Designing a minibinder for flavodoxin

The target is a bacterial flavodoxin: MKTAIVYYSLNGNTEQTANKIAEKIGADLIPVRPVKAYPDTGFAKLFWGGKSVVMGEKPKLQSYTFDADKYDLIIFGSPVWANTIAPPLRTFIVENLSALKGKKFAGITCFTAGGGDKALAKLKGYLGIDSLVAELFLADPKDKPDPANEQKISEFCEKIK

The starting binder, of 68 residues, is: GLLAILEFIYLYGLNQADSPKEIKKIKITFEIALELYEEKFGDDDDPSEEEEEEFVEELEEKLEEEFE

The predicted pose of the binder on its target:
Amino acid sequence: MKTAIVYYSLNGNTEQTANKIAEKIGADLIPVRPVKAYPDTGFAKLFWGGKSVVMGEKPKLQSYTFDADKYDLIIFGSPVWANTIAPPLRTFIVENLSALKGKKFAGITCFTAGGGDKALAKLKGYLGIDSLVAELFLADPKDKPDPANEQKISEFCEKIK
Amino acid sequence: GLLAILEFIYLYGLNQADSPKEIKKIKITFEIALELYEEKFGDDDDPSEEEEEEFVEELEEKLEEEFE
Repeated sequence: MKTAIVYYSLNGNTEQTANKIAEKIGADLIPVRPVKAYPDTGFAKLFWGGKSVVMGEKPKLQSYTFDADKYDLIIFGSPVWANTIAPPLRTFIVENLSALKGKKFAGITCFTAGGGDKALAKLKGYLGIDSLVAELFLADPKDKPDPANEQKISEFCEKIK
Repeated sequence: GLLAILEFIYLYGLNQADSPKEIKKIKITFEIALELYEEKFGDDDDPSEEEEEEFVEELEEKLEEEFE
């Protein structure tokens, strides 16, 4: 099964997770990056991140290549921002919505204080689907390593093989 | 508007807080934010994005002084 991992990462937690899964299952990595980067520190992080969610932003993305016909399964990876997926992935979904129809989907969320289930519910709504093949929820996996995360990753990979 | 964004961030921050110390910091942060807002904009709830950028920068300076 040909698989892509489409992901956005602010501070590397989602990127590290995406890389580990791509190695385990042989998936292509498709990083999504906004042209204007979101701040990662201070009150600015809270303000601009919160504004983007409240305003429903779809930021302009840096160039990327995505040939949907190559893939049967698309895995979305995102940090959790205010109980939803990060805005750059909203732009990706809008730009590719017709090409994403009929695909299978899985979801990865990385968070500090929960909300991954709500974020993946939003993802399903944006995609117009009822279910994900698999869901992965990790608390700061790069910044606060936890041996239990390897088991969670392995179980996720078994569900999508 | 800016006030609605600040209110959202404040309520979201309080909901996610894990300790009394964190709650106190959030409350102090938003007291300072509202005071600065009044100084810069008064009742104007529609500052430009450039004015928002200035507001955030000034607020961060005040917070650094408060929480050193």

All structures and binding changes here are computed predictions, not experimental observations.

Q: In round 1, binder Y12 rests on target A82 and hydrogen-bonds to its backbone, while binder E68, in a loop, has no lasting contact. Would Y12W/E68Q hurt predicted binding?

A: No, it should help, and the variant becomes the incumbent, the best design so far and the base for further replacements. W12, in helix 1, loses the hydrogen bond but spreads across target L46, G49, G50, W81 and A82. Glycines leave room for a broad ring to lie close, a likely source of the gain. Q68 stays off the target, though neither replacement is tested alone.

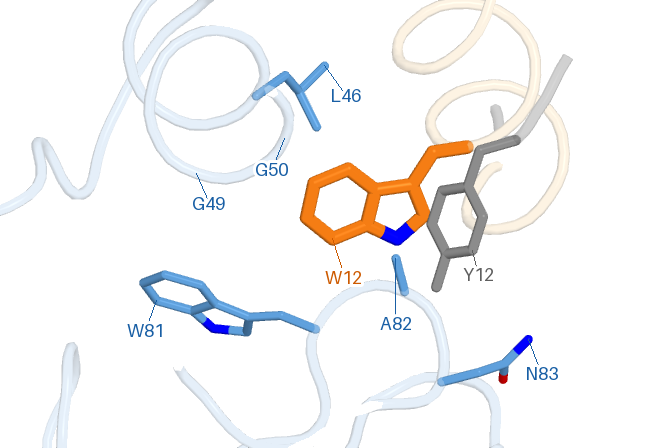
Y12W with target L46, G49, G50, W81, A82 and N83; the old side chain is gray, the new one orange and the target's residues blue. In every panel, a dashed line is a polar contact in that particular model; a bond that most other predictions lack is treated as absent in the text.

Q: Binder F30, in helix 2, touches target F43. Binder E53, in helix 3, meets target W48 and forms a salt bridge with K36. Is F30A/E53L expected to increase affinity?

A: No; a large decrease is expected. The variant has no reliable bound position. Losing the ring, the charge pair or both may be responsible.

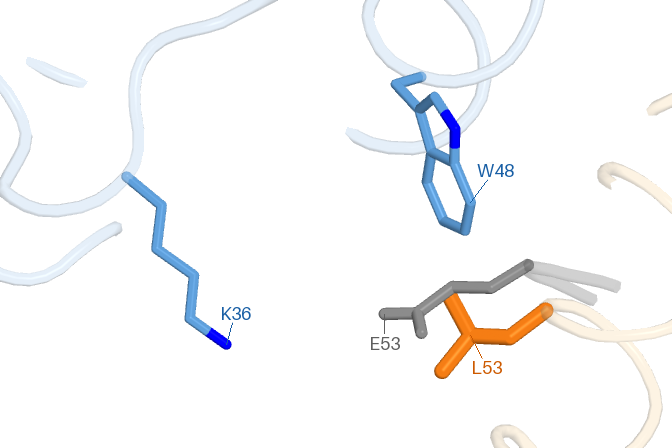
E53L beside target K36 and W48.

Q: In helix 3, binder E60 hydrogen-bonds to the backbone of target A44, and binder L63 grazes target F43. Suppose someone swaps in E60L/L63F. Would that be an upgrade for modelled binding?

A: No, a large predicted downgrade. How this variant would sit is uncertain. Leucine's side chain cannot keep the hydrogen bond, and phenylalanine may crowd its surroundings, but the effects cannot be separated.

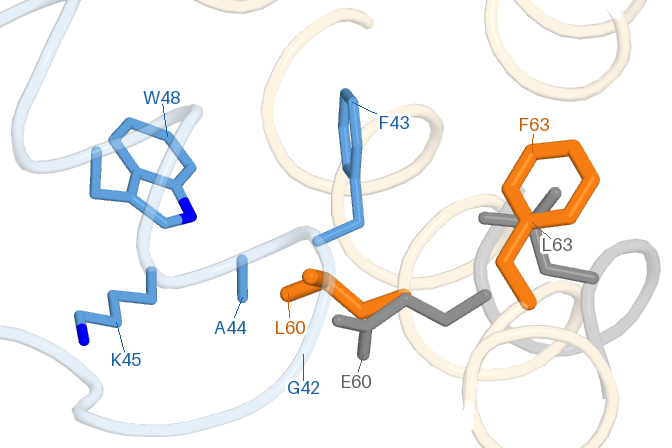
E60L/L63F, laid onto the earlier design's pose, near target F43, A44, K45 and W48.

Q: Binder F30 lies against target F43. Could F30Y alone give a tighter predicted hold?

A: No, a looser hold is predicted. Y30 keeps no lasting contact, binder E53 loses its bridge to target K36, and binder V56 leaves target F43 and W48. The added hydroxyl may suit this nonpolar spot poorly and shift the neighboring helix.

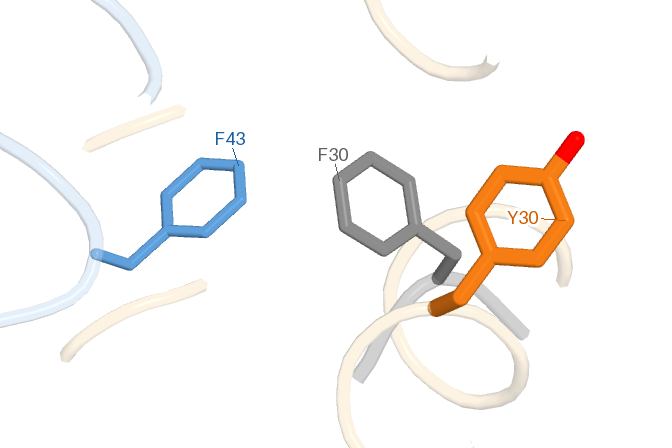
F30Y beside target F43.

Q: Binder I5, in helix 1, touches target F47 and K51. Binder E52, in helix 3, meets the same ring and forms a salt bridge with that lysine. Relative to the incumbent, is I5M/E52R modelled as tighter or looser?

A: Much looser, by prediction, with no dependable arrangement of the complex. Arginine puts a positive charge where an acid paired with target K51, so repulsion is plausible, although the flexible methionine may also contribute.

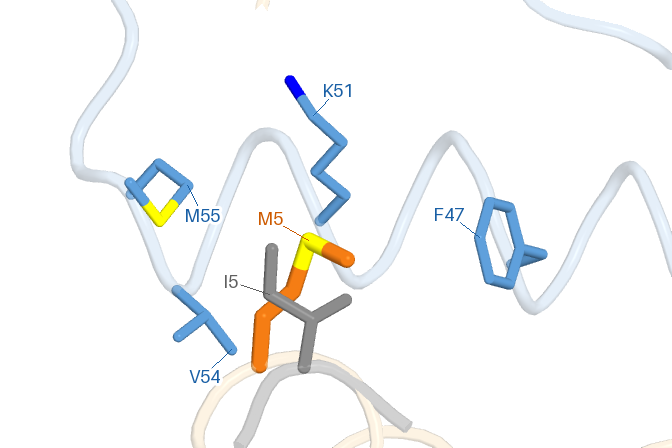
I5M among target F47, K51, V54 and M55.

Q: Binder F8, in helix 1, covers target G50, V54 and A82, while binder E60 bonds to the backbone of target A44. Would F8M/E60V hurt how the binder is expected to stick?

A: Yes, it is predicted to hurt badly. No convincing bound structure emerges. A flat ring and a hydrogen-bond acceptor disappear together, and either loss could matter.

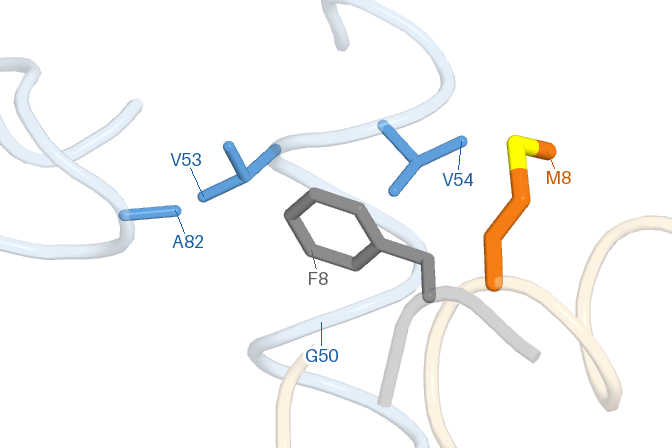
F8M with target G50, V53, V54 and A82.

Q: Round 7 changes only binder F8, the ring over target G50, V54 and A82. Is F8W expected to increase affinity?

A: No; a steep decrease is expected. The binder cannot be placed with confidence, so there are no new contacts to read. Tryptophan is still aromatic, which suggests that its size or shape is the difficulty on this patch.

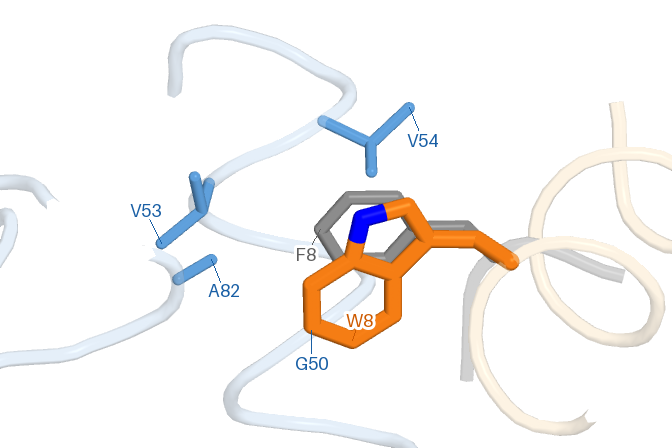
F8W with target G50, V53, V54 and A82.

Q: Binder Q16, in helix 1, brushes target T112 and A113. Would swapping in Q16E be an upgrade for predicted binding?

A: Yes, a predicted upgrade, and Q16E joins Y12W/E68Q in the incumbent. E16 brushes the same residues just as lightly, so these contacts do not explain the gain. Attraction between the new negative charge and target lysines is one possibility.

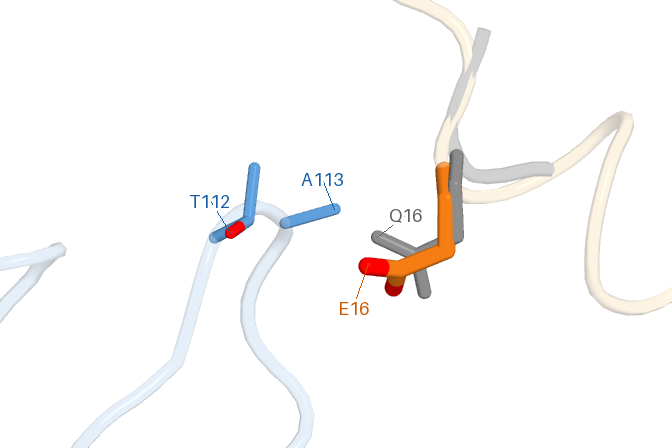
Q16E near target T112 and A113.

Q: Binder V56, in helix 3, nestles among target F43, A44, F47 and W48. Could V56A tighten the modelled hold?

A: No, the modelled hold is far looser. A56 reaches only target F47 and W48. Binder I5 gains target V54, but binder F30 and E52 lose target F43 and F47, respectively, and the incumbent's salt bridge from binder E49 to target K36 breaks. Valine's branches probably fill space among the rings and steady the surrounding interface.

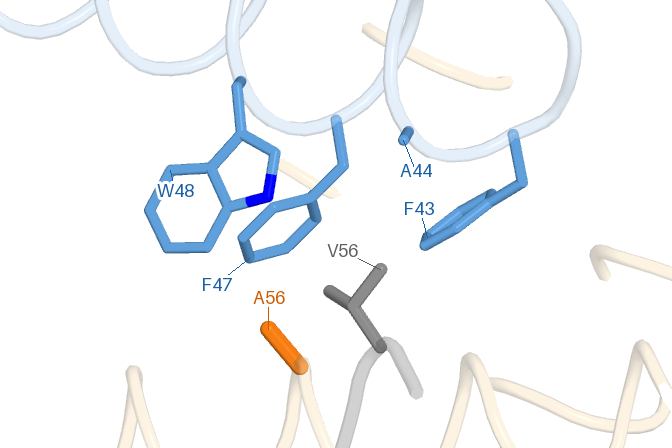
V56A among target F43, A44, F47 and W48.

Q: Binder I9, in helix 1, contacts target L46, F47 and G50. Binder E49, in helix 3, pairs with target K36 and touches target W48. Is I9W/E49V predicted to be tighter or looser than the incumbent?

A: Far looser is the prediction, and the binder's placement is unresolved. Tryptophan may be too bulky so close to the target's helix, while valine cannot keep the salt bridge. Either could be at fault.

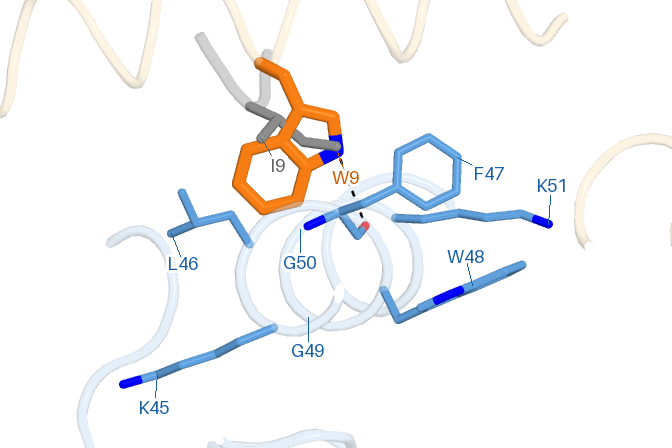
I9W beside the target stretch from K45 to K51.

Q: Round 11 returns to binder I9, set against target L46, F47 and G50. Would I9A hurt predicted binding?

A: No, it should help, and I9A enters the incumbent. A9 touches only target L46, but binder L6, F8 and W12 gain target F43, V53 and K45, respectively. Binder T29 leaves target F43, and binder E53 loses its bridge to target K36. A smaller side chain seems to let helix 1 settle so that its other residues fit better.

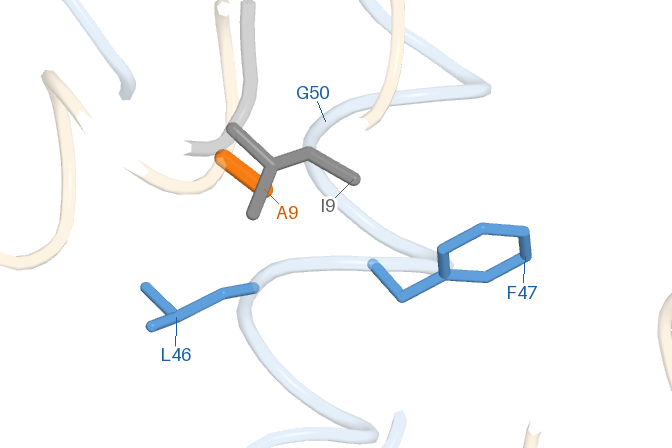
I9A with target L46, F47 and G50.

Q: In helix 1, binder L2 rests on target F47, and binder W12 spans target K45, L46, G49, G50 and W81. Is L2R/W12A expected to increase affinity?

A: No; a large decrease is expected. R2 sits near the like charge of target K51, and A12 only grazes target L46. New contacts from binder A33 to target F43 and binder E52 to target W48 do not compensate. Repulsion and the missing ring are both plausible causes.

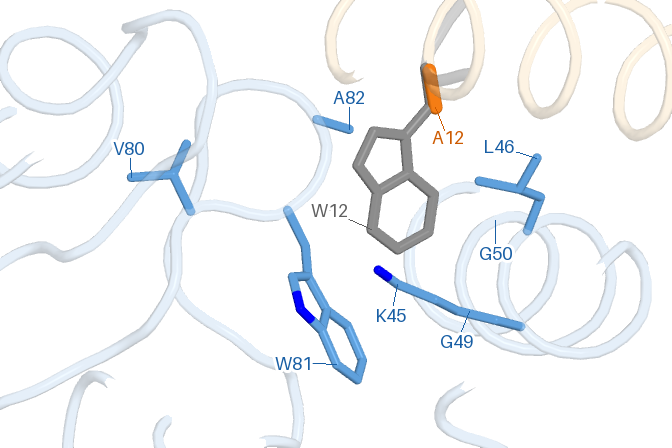
W12A with target K45, L46, G49, G50 and V80 to A82.

Q: Binder D18, in a loop, forms a salt bridge with target K144. Suppose someone swaps in D18Y. Would modelled binding get an upgrade?

A: No, the prediction is more of a wash, and the incumbent keeps D18. Y18 gives up the bridge and leans on target A113, perhaps exchanging one modest interaction for another of similar worth.

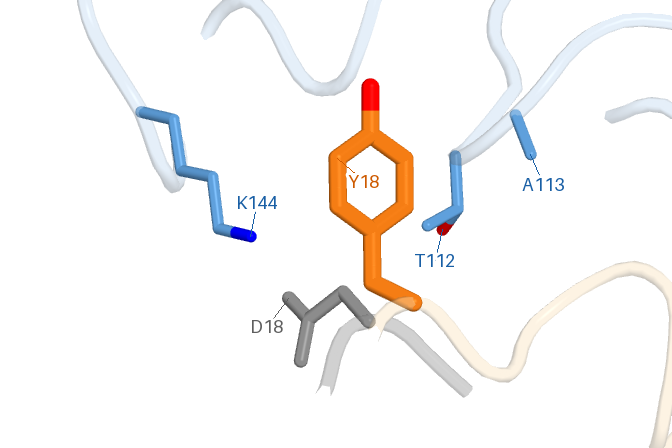
D18Y near target T112, A113 and K144.

Q: Binder F8 now covers target G50, V53, V54 and A82, and binder E16 now forms a salt bridge with target K45. Could F8H/E16K give a tighter predicted hold?

A: No, a far looser one is predicted. H8 retains only target V54 and A82, while K16 faces the positive target K45. Binder W12 loses that lysine, and binder F55 loses target F43 and F47. The smaller, more polar ring and the reversed charge may each contribute.

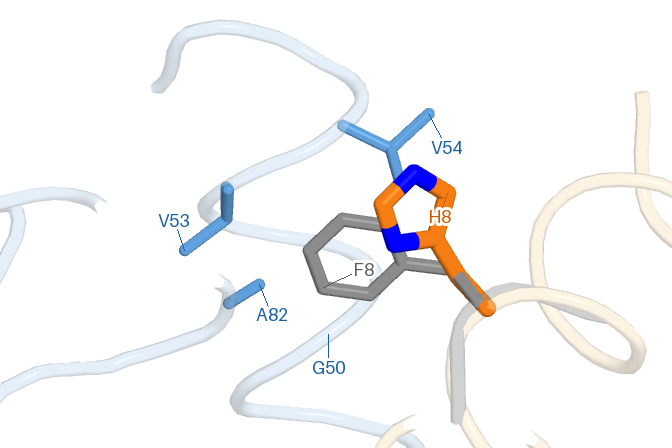
F8H with target G50, V53, V54 and A82.

Q: Binder F30 now touches target F43 and L46, and binder E49 pairs with target K36. Relative to the incumbent, is F30L/E49D modelled as tighter or looser?

A: Looser, as modelled. L30 has no lasting contact, and the shorter D49 pairs with target K51 instead. Target F43 gains binder T29 and L63 but loses binder F55, while binder W12 and E52 lose target K45 and F47, respectively. Together with F30Y, this suggests that phenylalanine fits position 30 particularly well, though the switched salt bridge may share the blame.

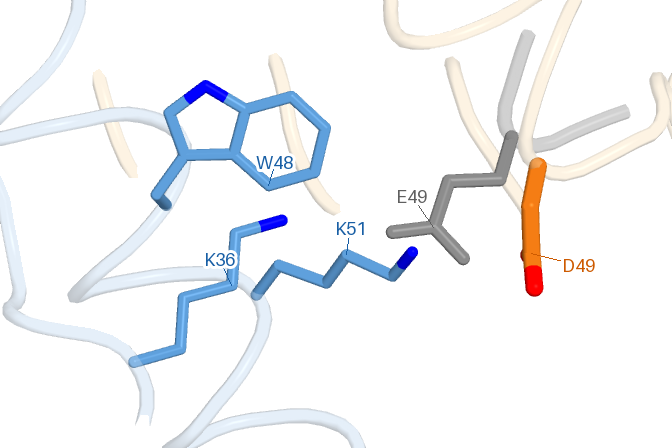
E49D among target K36, W48 and K51.

Q: Binder G13, in helix 1, makes only glancing contact with target L46. Would G13L hurt how the binder is expected to stick?

A: Yes, it is predicted to hurt greatly, leaving no trustworthy bound arrangement. Leucine normally suits a helix better than glycine does, so the likelier problem is a lack of room beside target L46.

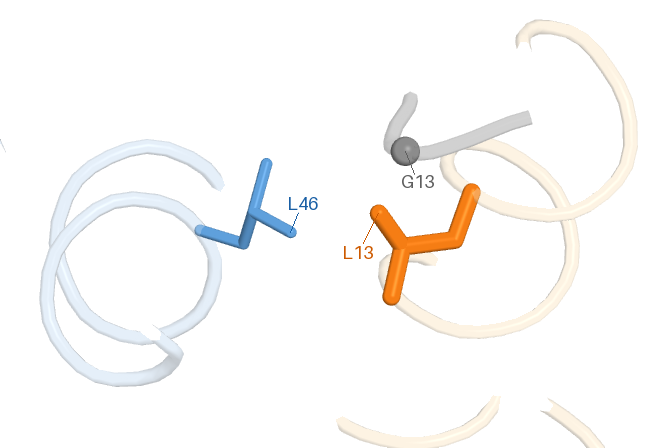
G13L beside target L46.

Q: Binder N15, in helix 1, skims target A113, and binder L59, in helix 3, lies against target F43. Is N15Q/L59I expected to increase affinity?

A: Yes, an increase is expected, and both replacements are kept. Q15 hydrogen-bonds to target N83. I59 stays on target F43, which gains binder A33 and loses binder F55. Glutamine's extra reach may supply the benefit, but so may repacking around the isoleucine.

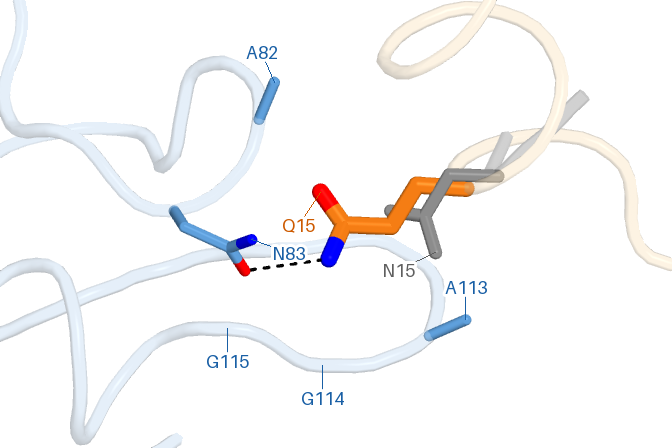
N15Q with target A82, N83 and A113 to G115.

The best design overall carries I9A/Y12W/N15Q/Q16E/L59I/E68Q and is predicted to bind far better than the start, with a confidently modelled interface. Its sequence is: GLLAILEFAYLWGLQEADSPKEIKKIKITFEIALELYEEKFGDDDDPSEEEEEEFVEEIEEKLEEEFQ

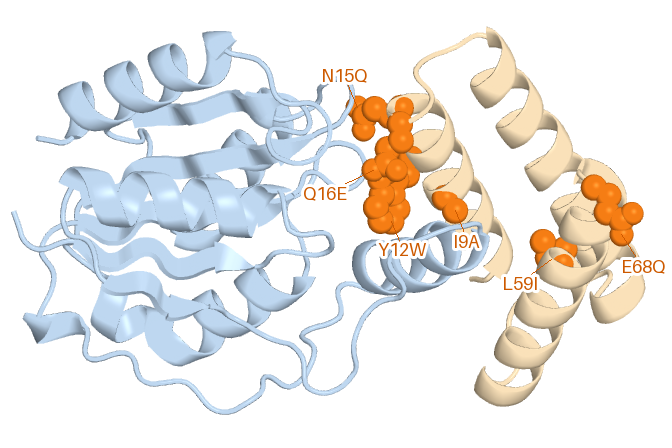
The final complex, with the target pale blue, the binder pale orange and the side chains that differ from the start as orange spheres.

The predictions favor a binder that fits nonpolar side chains closely around target F43, L46, F47 and W48. Binder L2, I5, L6, F30, V56 and I59 supply much of this surface. Single replacements support phenylalanine over tyrosine at position 30, and valine over alanine at 56.

Along binder helix 1, the favored pattern mixes large and small: phenylalanine at 8, alanine at 9, glycine at 13 and, though never tested alone, tryptophan at 12 lying over target G49 and G50. Around this core, the best model pairs binder acids E16, D18, E49 and E52 with target K45, K144, K36 and K51, respectively, although the pair at 18 appears exchangeable. Binder Q15 adds a hydrogen bond to target N83.

The predictions argue against extra bulk at binder positions 8, 9 and 13. They also caution against positive charges at 2, 16 and 52, near the target's lysines, and against nonpolar side chains at 60, though that evidence comes only from paired replacements.